# Side-chain changes in a minibinder against a Prevotella pyrophosphokinase

The target is 2-amino-4-hydroxy-6-hydroxymethyldihydropteridine pyrophosphokinase from Prevotella.

Target sequence: MKVIITLGSNYNQEENIRKAKERLKELFPNICFSEQKWTEPIGIVSDRFLNCIATFETSYPQAIIERYFKQIETELGDSHENHKNGLVRIDIDLIKYGNKTIRDIIWL

Starting binder sequence: MSAEQFERGRQHVASLIEKQKNPEKRGVLQRALAKISELEAEGVDAEEFLVEIMDLLEEGGKMNGRDIRAVMRPLNEIVN

Predicted structure:
């Protein structure tokens, strides 16, 4: 299955994106990352977002890779409480799994 | 899933039990080993197998994400 994801961060952005990339590469050695892009926040008051797109191929089921994304987010200090306060240390979103579109990329 | 895949999964988890020094984590791994045999008797497919093992490893918060991935990555390769 070909998979498309996004990474986003509005807090300690370069460091948190770098840490997320490291964890994702351990799980998905063939992962490729796009150029990083700074955007203004949408719908919240926060620092700017640093974003990128990543692509990889996997035999893992969608449910398992989403569990791995949540584990990585938690390890990097993300929490439901931080998101309520507008802090996004790291957000890893599934965009496409095979031919199935899960989410649109809002910062493009 | 084949009987060979279930057996390889058990062998992997058993090797982790042998190396694990933390008694709480070892207990979770022992339950995971038993769970593999239960899932074999139920005749589950690869996706259900992986989800059920993941759920068990996450229960009670004794296993961190690295612990969970060390169990799950080889299981994923065995069944897929």
């Amino acid at each position: 299955m070909k998979v498309i994801i996004t990474l986003g961060s509005n807090y300690n952005q370069e460091e948190n994106i770098r840490k997320a990339k490291e964890r994702l590469k351990e799980l998905f050695p063939n992962i490729c990352f796009s150029e990083q892009k700074w955007t203004e926040p949408i719908g919240i008051v926060s620092d700017r977002f640093l974003n990128c797109i990543a692509t990889f191929e996997t035999s893992y089921p969608q449910a398992i890779i989403e569990r791995y994304f949540k584990q990585i987010e938690t390890e990097l200090g993300d929490s439901h409480e931080n998101h309520k306060n507008g802090l996004v240390r790291i957000d890893i979103d599934l965009i496409k799994y095979g031919n199935k579109t899960i989410r649109d990329i809002i910062w493009l | 899933m084949s009987a060979e895949q279930f057996e390889r999964g058990r062998q992997h988890v058993a090797s982790l039990i042998e190396k694990q020094k933390n008694p709480e984590k070892r207990g979770v791994l022992q339950r995971a080993l038993a769970k593999i045999s239960e899932l074999e008797a139920e005749g589950v497919d690869a996706e259900e197998f992986l989800v059920e093992i993941m759920d068990l490893l996450e229960e009670g918060g004794k296993m961190n994400g690295r612990d969970i991935r060390a169990v799950m990555r080889p299981l994923n390769e065995i069944v897929n």

All structures and rankings here come from computed predictions of the interface, and none from measurement.

## Arg73 to Lys

The first variant changes Arg73 to Lys in binder helix 4, where the arginine grazes the target's Glu26, Tyr60 and Tyr68. It scores level with the starting design, which remains the baseline. Lysine brushes the same residues and the target's Leu27, so one long, positive side chain seems to serve as well as the other.

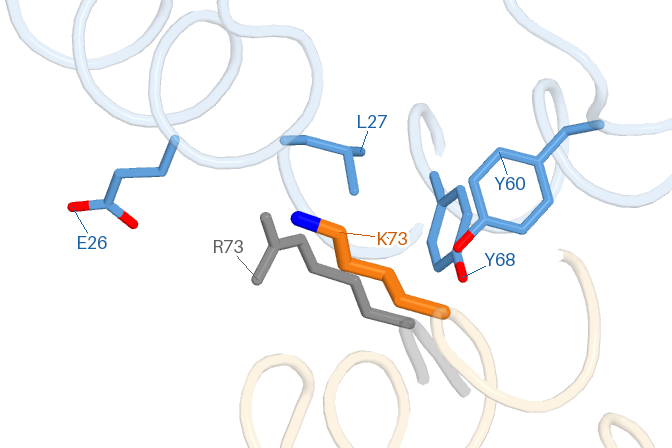
Arg73 (gray) to Lys (orange), with the target's Glu26, Leu27, Tyr60 and Tyr68 in blue. These views use one predicted model apiece and draw its polar contacts as dashes; some don't hold up in repeat predictions, and the text doesn't count them.

## Asn76 to Val

Asn76, in binder helix 4, rests against the target's Tyr60 and hydrogen-bonds to its Tyr68. Changed to Val, it gives a variant that ranks worse. The binder cannot be placed reliably, so the new contacts are unknown, but valine's inability to form side-chain hydrogen bonds is a plausible cause.

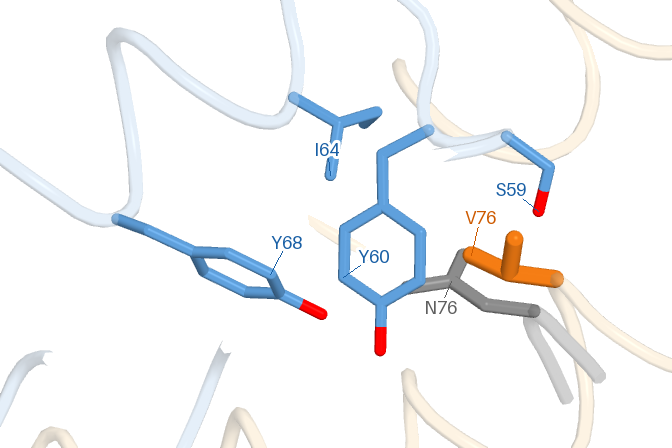
Asn76 to Val, with the target's Ser59, Tyr60, Ile64 and Tyr68.

## Arg69 to Leu

Arg69 to Leu removes a charge from binder helix 4. On the target, the arginine contacts Leu27 and Tyr68, hydrogen-bonds to Gln71 and forms a salt bridge with Glu75, but also lies near the positive Arg23. The ranking hardly moves, and the baseline stands.

Leucine keeps only the Leu27 contact. Elsewhere, the binder's Val51 meets the target's Ile64, while binder Glu58 and Arg73 gain hydrogen bonds to target Gln71 and the Glu26 backbone, respectively. These gains and the relief of repulsion may offset the losses.

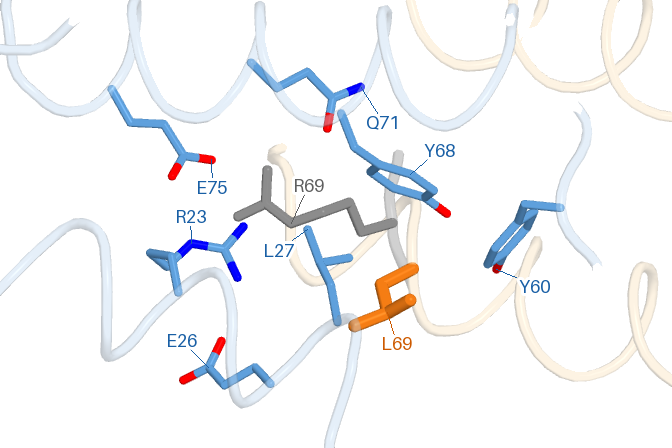
Arg69 to Leu, with target residues including Arg23, Leu27, Tyr68, Gln71 and Glu75.

## Gly65 to Leu

Gly65 to Leu adds a side chain to binder helix 4, where glycine only skims the target's Gln71 and Glu75. This variant scores far above the baseline and replaces it.

Leucine nestles among the target's Arg23, Leu27, Tyr68 and Gln71. Binder Glu58 gains a hydrogen bond to target Gln71, and binder Arg73 a backbone hydrogen bond to target Tyr60. The binder's Arg66 no longer lies near the like charge of Arg23, while its Arg69 releases target Tyr68 and Gln71. The likely benefit is burial of nonpolar surface that glycine leaves uncovered, perhaps helped by leucine's greater preference for helices.

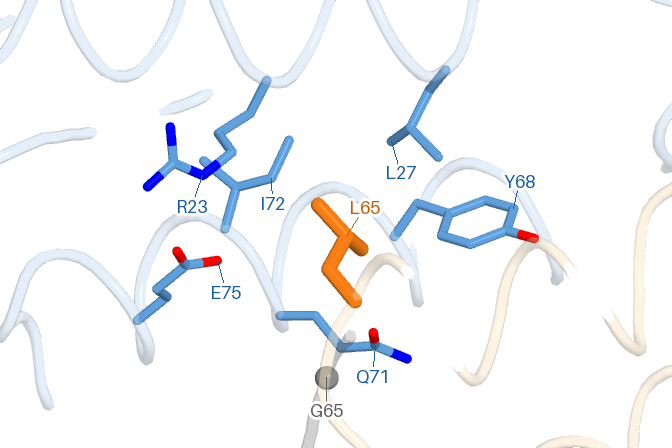
Gly65 to Leu, with target residues including Arg23, Leu27, Tyr68 and Gln71.

## Glu47 to Arg

Glu47 to Arg reverses a charge in binder helix 3, where the glutamate leans on the target's Pro61. The result is inferior by the score. Arginine makes only glancing contact with target Pro61 and Ala63, suggesting a looser fit, although the charge may also matter.

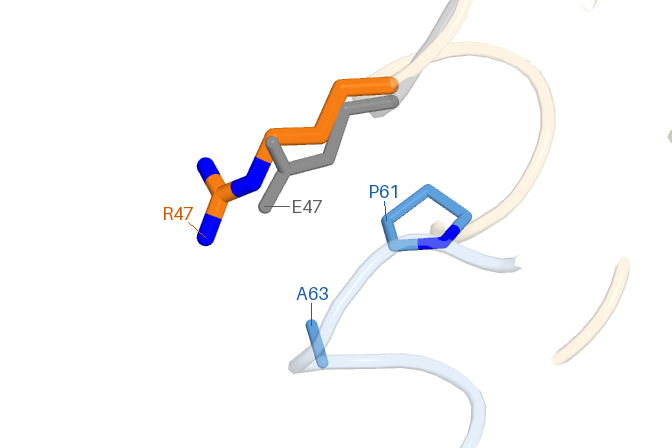
Glu47 to Arg, with the target's Pro61 and Ala63.

## Leu50 to Tyr and Asp55 to Arg

Two changes come together in binder helix 3: Leu50 to Tyr and Asp55 to Arg. The leucine covers the target's Pro61 and Ile64, and the aspartate forms a salt bridge with its Arg67. The pair ranks far worse than the baseline.

Tyrosine retains both contacts, but the salt bridge disappears, and binder Leu65 loses touch with target Gln71. A positive charge facing Arg67 is a reasonable suspect, though its effect cannot be separated from that of the bulkier ring.

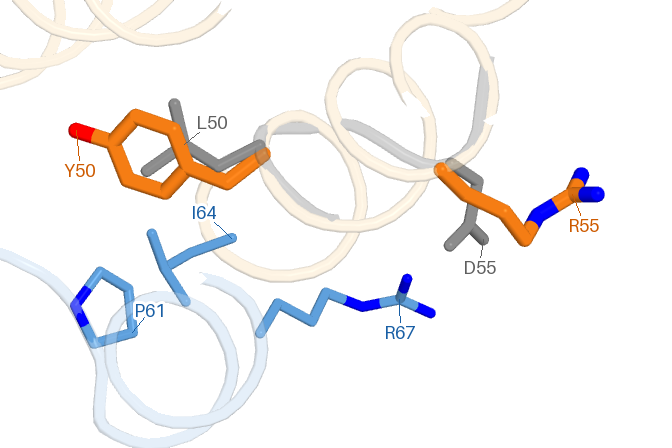
Leu50 to Tyr and Asp55 to Arg, with the target's Pro61, Ile64 and Arg67.

## Val51 to Leu

Val51 to Leu lengthens a side chain in binder helix 3 that only just reaches the target's Ala63, Ile64 and Arg67. The score is essentially unchanged, so valine stays. Leucine sits more fully against Ala63 and Ile64, but this extra contact brings no evident advantage.

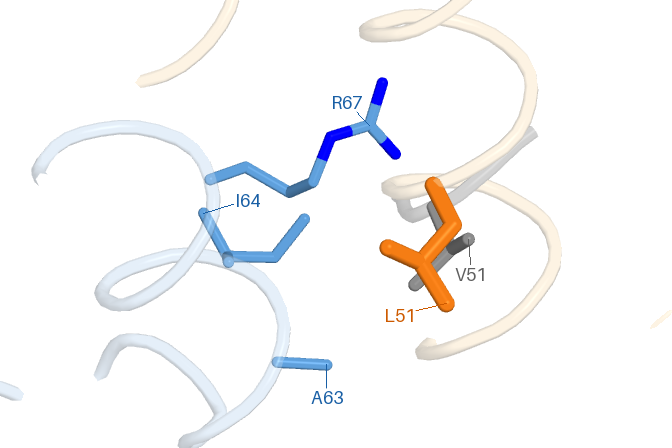
Val51 to Leu, with the target's Ala63, Ile64 and Arg67.

## Arg73 to Tyr and Asn76 to Asp

This variant combines Arg73 to Tyr with Asn76 to Asp in binder helix 4. In the baseline, Arg73 makes a backbone hydrogen bond to the target's Tyr60, while Asn76 lies against that tyrosine and hydrogen-bonds to target Ser59. The variant scores far below the baseline.

No dependable arrangement of the complex emerges. Aspartate replaces a hydrogen-bond donor with a negative charge, and tyrosine puts a rigid ring where a flexible chain was. Either could be responsible.

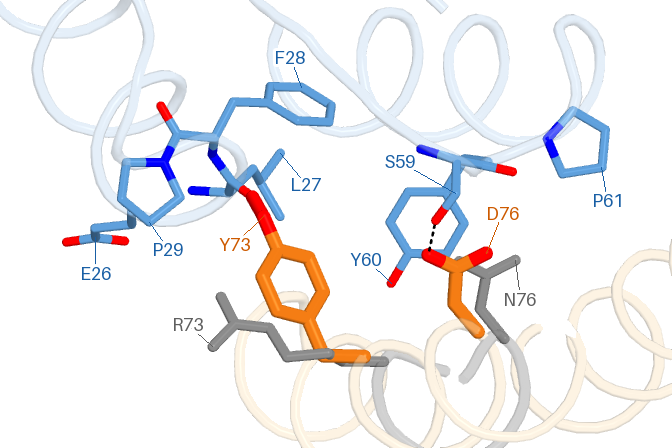
Arg73 to Tyr and Asn76 to Asp, with target residues including Glu26, Leu27, Ser59 and Tyr60.

## Met72 to Ile and Arg73 to Phe

Met72 to Ile and Arg73 to Phe alter neighbors in binder helix 4. The methionine lightly contacts the target's Tyr60, Ile64 and Tyr68, and the arginine has its backbone hydrogen bond to Tyr60. By the score, the combination is far inferior.

Isoleucine grazes just the two tyrosines. Phenylalanine presses against both and against target Leu27, but the hydrogen bond is gone, and binder Leu65 loses target Arg23, Leu27 and Tyr68. The ring may win its contacts at Leu65's expense, or the branched isoleucine may shift the helix.

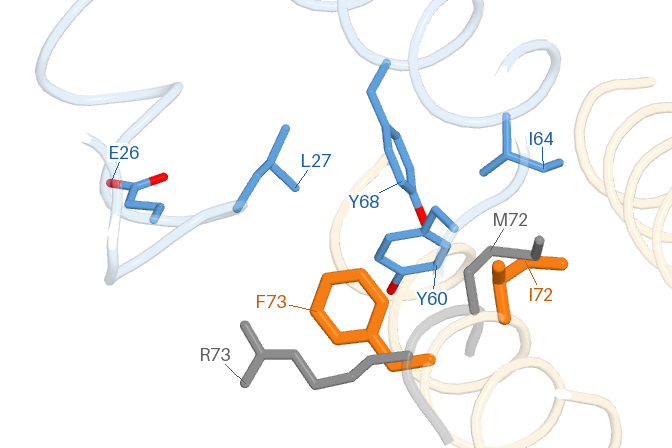
Met72 to Ile and Arg73 to Phe, with target residues including Leu27, Tyr60, Ile64 and Tyr68.

## Met72 to Arg

Binder Met72, in light contact with the target's Tyr60, Ile64 and Tyr68, now changes alone to Arg. The variant ranks far worse. Its placement on the target is uncertain, but a charge is probably costly among these largely nonpolar neighbors, with the target's Arg67 also nearby.

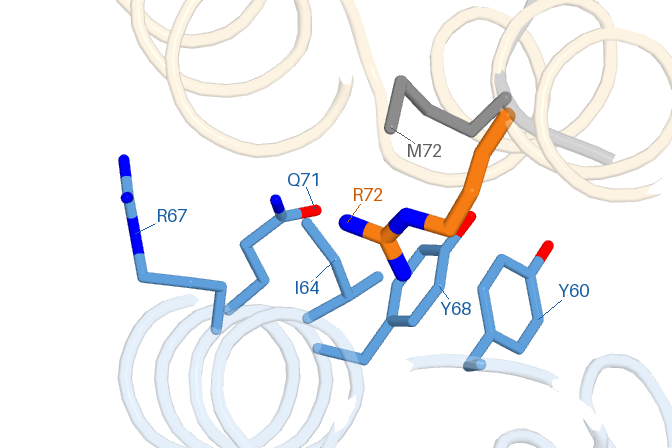
Met72 to Arg, laid onto the baseline's pose, with target residues including Tyr60, Ile64, Arg67 and Tyr68.

## Ala3 to Arg

Ala3 to Arg falls in binder helix 1, at a position with no consistent target contact. It ranks alongside the baseline and is not carried forward. Arginine likewise finds no lasting partner, presumably because it lies too far from the interface.

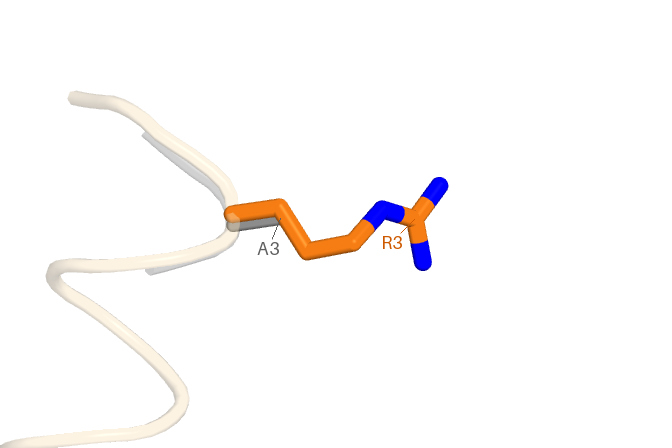
Ala3 to Arg, with no target residue near enough to be drawn.

## Asp55 to Trp and Asn76 to Thr

Asp55 to Trp and Asn76 to Thr affect binder helices 3 and 4. The aspartate pairs with the target's Arg67, and the asparagine engages its Ser59 and Tyr60. Together the changes score far below the baseline. The modelled complex is too uncertain to give new contacts. Tryptophan cannot form the salt bridge and threonine lacks the amide, so either or both may contribute.

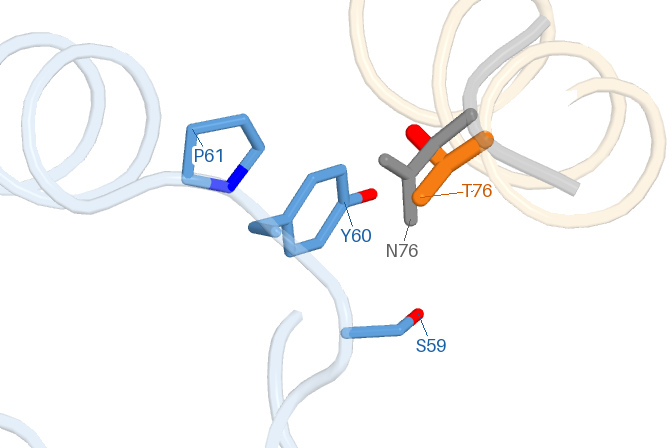
Asn76 to Thr, with the target's Ser59, Tyr60 and Pro61.

## Arg73 to Lys and Asn80 to Gln

Arg73 to Lys returns, now with Asn80 to Gln in the binder's terminal loop. Arg73 makes its backbone hydrogen bond to the target's Tyr60, and Asn80 brushes target Ser59 and Pro61. The variant is superior by the score, and both changes enter the baseline.

Lysine preserves the hydrogen bond, while glutamine, longer than asparagine by one methylene, settles against Ser59. The added reach may explain the gain, since Lys73 alone makes little difference in the starting design. That comparison uses another baseline, however, and Gln80 is not tested alone.

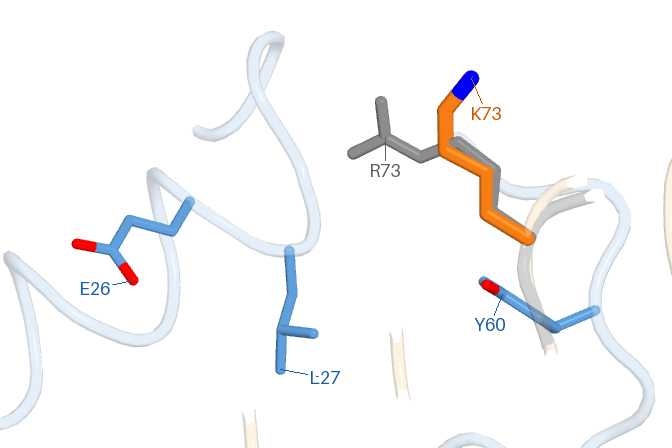
Arg73 to Lys, with the target's Glu26, Leu27 and Tyr60.

## Met54 to Arg

Met54 to Arg changes a residue in binder helix 3 that fits against the target's Ile64, Arg67 and Tyr68. The score falls far below that of the baseline. No trustworthy binding geometry is predicted. Arginine would probably bury a charge on nonpolar surface while also repelling Arg67.

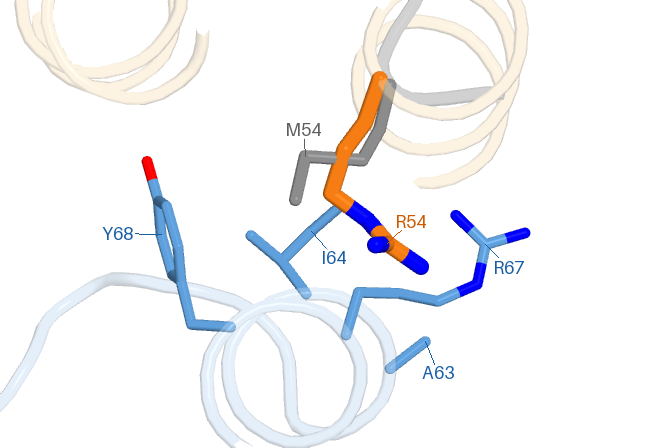
Met54 to Arg, laid onto the baseline's pose, with the target's Ala63, Ile64, Arg67 and Tyr68.

## Arg69 to Ile

Binder Arg69, which now hydrogen-bonds to the backbone of the target's Glu26 and contacts its Leu27, changes to Ile. The two designs score about equally, and arginine is retained.

Isoleucine lies against target Leu27 and Tyr68, but binder Leu65 loses Leu27, and binder Lys73 loses its backbone hydrogen bond to target Tyr60. As with leucine at this position, gains and losses appear to cancel.

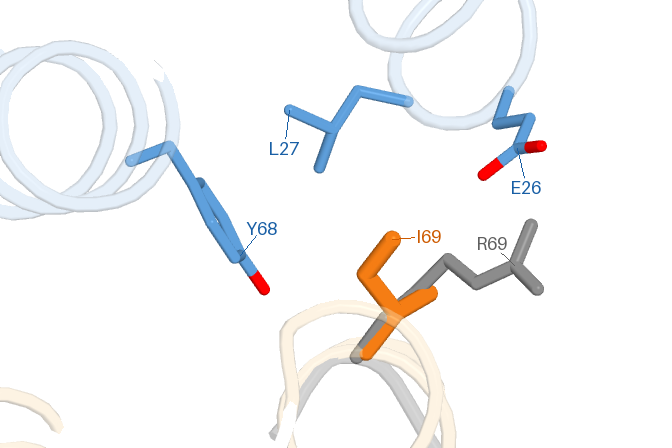
Arg69 to Ile, with the target's Glu26, Leu27 and Tyr68.

## Asn76 to Thr

Here Asn76 to Thr is made alone, replacing the binder residue that hydrogen-bonds to the target's Ser59 and rests on its Tyr60. This variant ranks far worse than the baseline.

Threonine still touches both residues, but the bond to Ser59 is lost, as is the backbone hydrogen bond between binder Lys73 and Tyr60. Like valine, threonine branches close to the backbone and lacks an amide, which suggests that this site depends on asparagine's shape and hydrogen-bonding geometry.

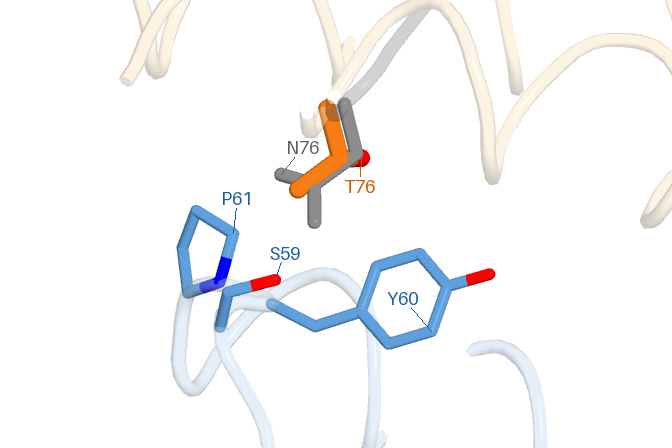
Asn76 to Thr, beside the target's Ser59, Tyr60 and Pro61.

## Ile68 to Leu

Ile68 to Leu moves a side-chain branch in binder helix 4, where isoleucine makes marginal contact with the target's Tyr68 and Gln71. The variant scores above the baseline and takes its place.

Leucine fits against Gln71, and binder Leu65 gains contact with target Ile72 and a backbone hydrogen bond to target Glu75. The two isomers are equal in size, so the likely advantage is shape, which may let this stretch of helix seat more closely.

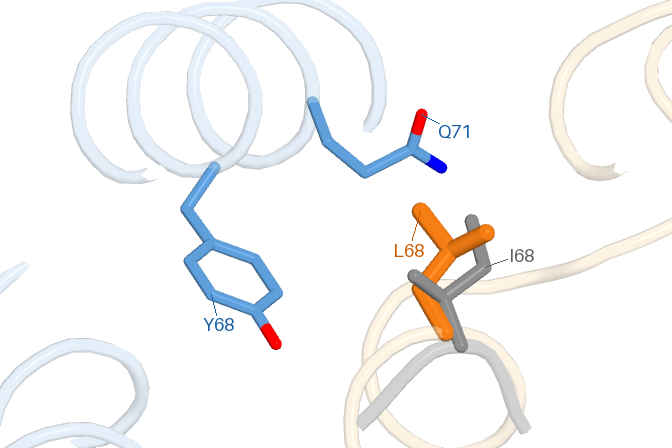
Ile68 to Leu, with the target's Tyr68 and Gln71.

## The final design

The best design carries Gly65 to Leu, Ile68 to Leu, Arg73 to Lys and Asn80 to Gln. It ranks far better than the start, and its interface is predicted with confidence.

Final binder sequence: MSAEQFERGRQHVASLIEKQKNPEKRGVLQRALAKISELEAEGVDAEEFLVEIMDLLEEGGKMNLRDLRAVMKPLNEIVQ

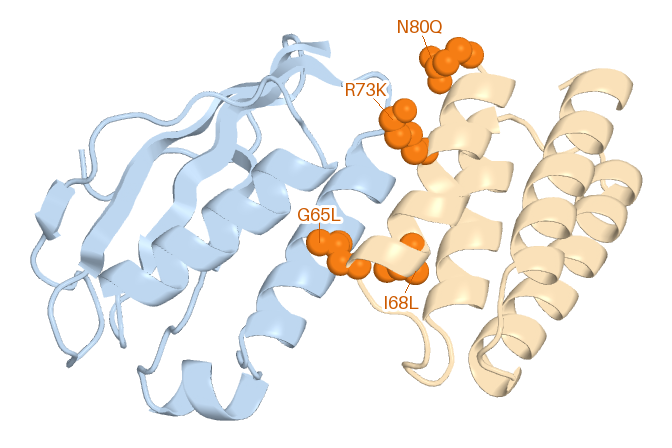
The final complex, with the target pale blue, the binder pale orange and the side chains that differ from the start as orange spheres.

## What this target wants from a binder

On binder helix 4, the predictions favor leucine at position 65, covering the target surface around Leu27 and Tyr68, and leucine at position 68, against target Gln71. They prefer asparagine at binder position 76, beside target Ser59 and Tyr60, and Gln80 together with Lys73 adds a further gain. Binder position 69 tolerates arginine, leucine or isoleucine.

On binder helix 3, the favored design keeps nonpolar Leu50 and Met54 around target Ile64, with Glu47 against target Pro61. The binder's acidic Asp55 and Glu58 pair with target Arg67, although no variant isolates the value of these salt bridges or of Leu50.

The predictions disfavor arginine at binder position 47 and especially at 54 and 72, as well as valine or threonine at 76. Aromatic residues at 50, 55 and 73 appear only in poorly ranked double changes, so the case against them is less certain. Added contact seems most useful when it covers open target surface while preserving the fit of Leu65 and the hydrogen bonding around Asn76.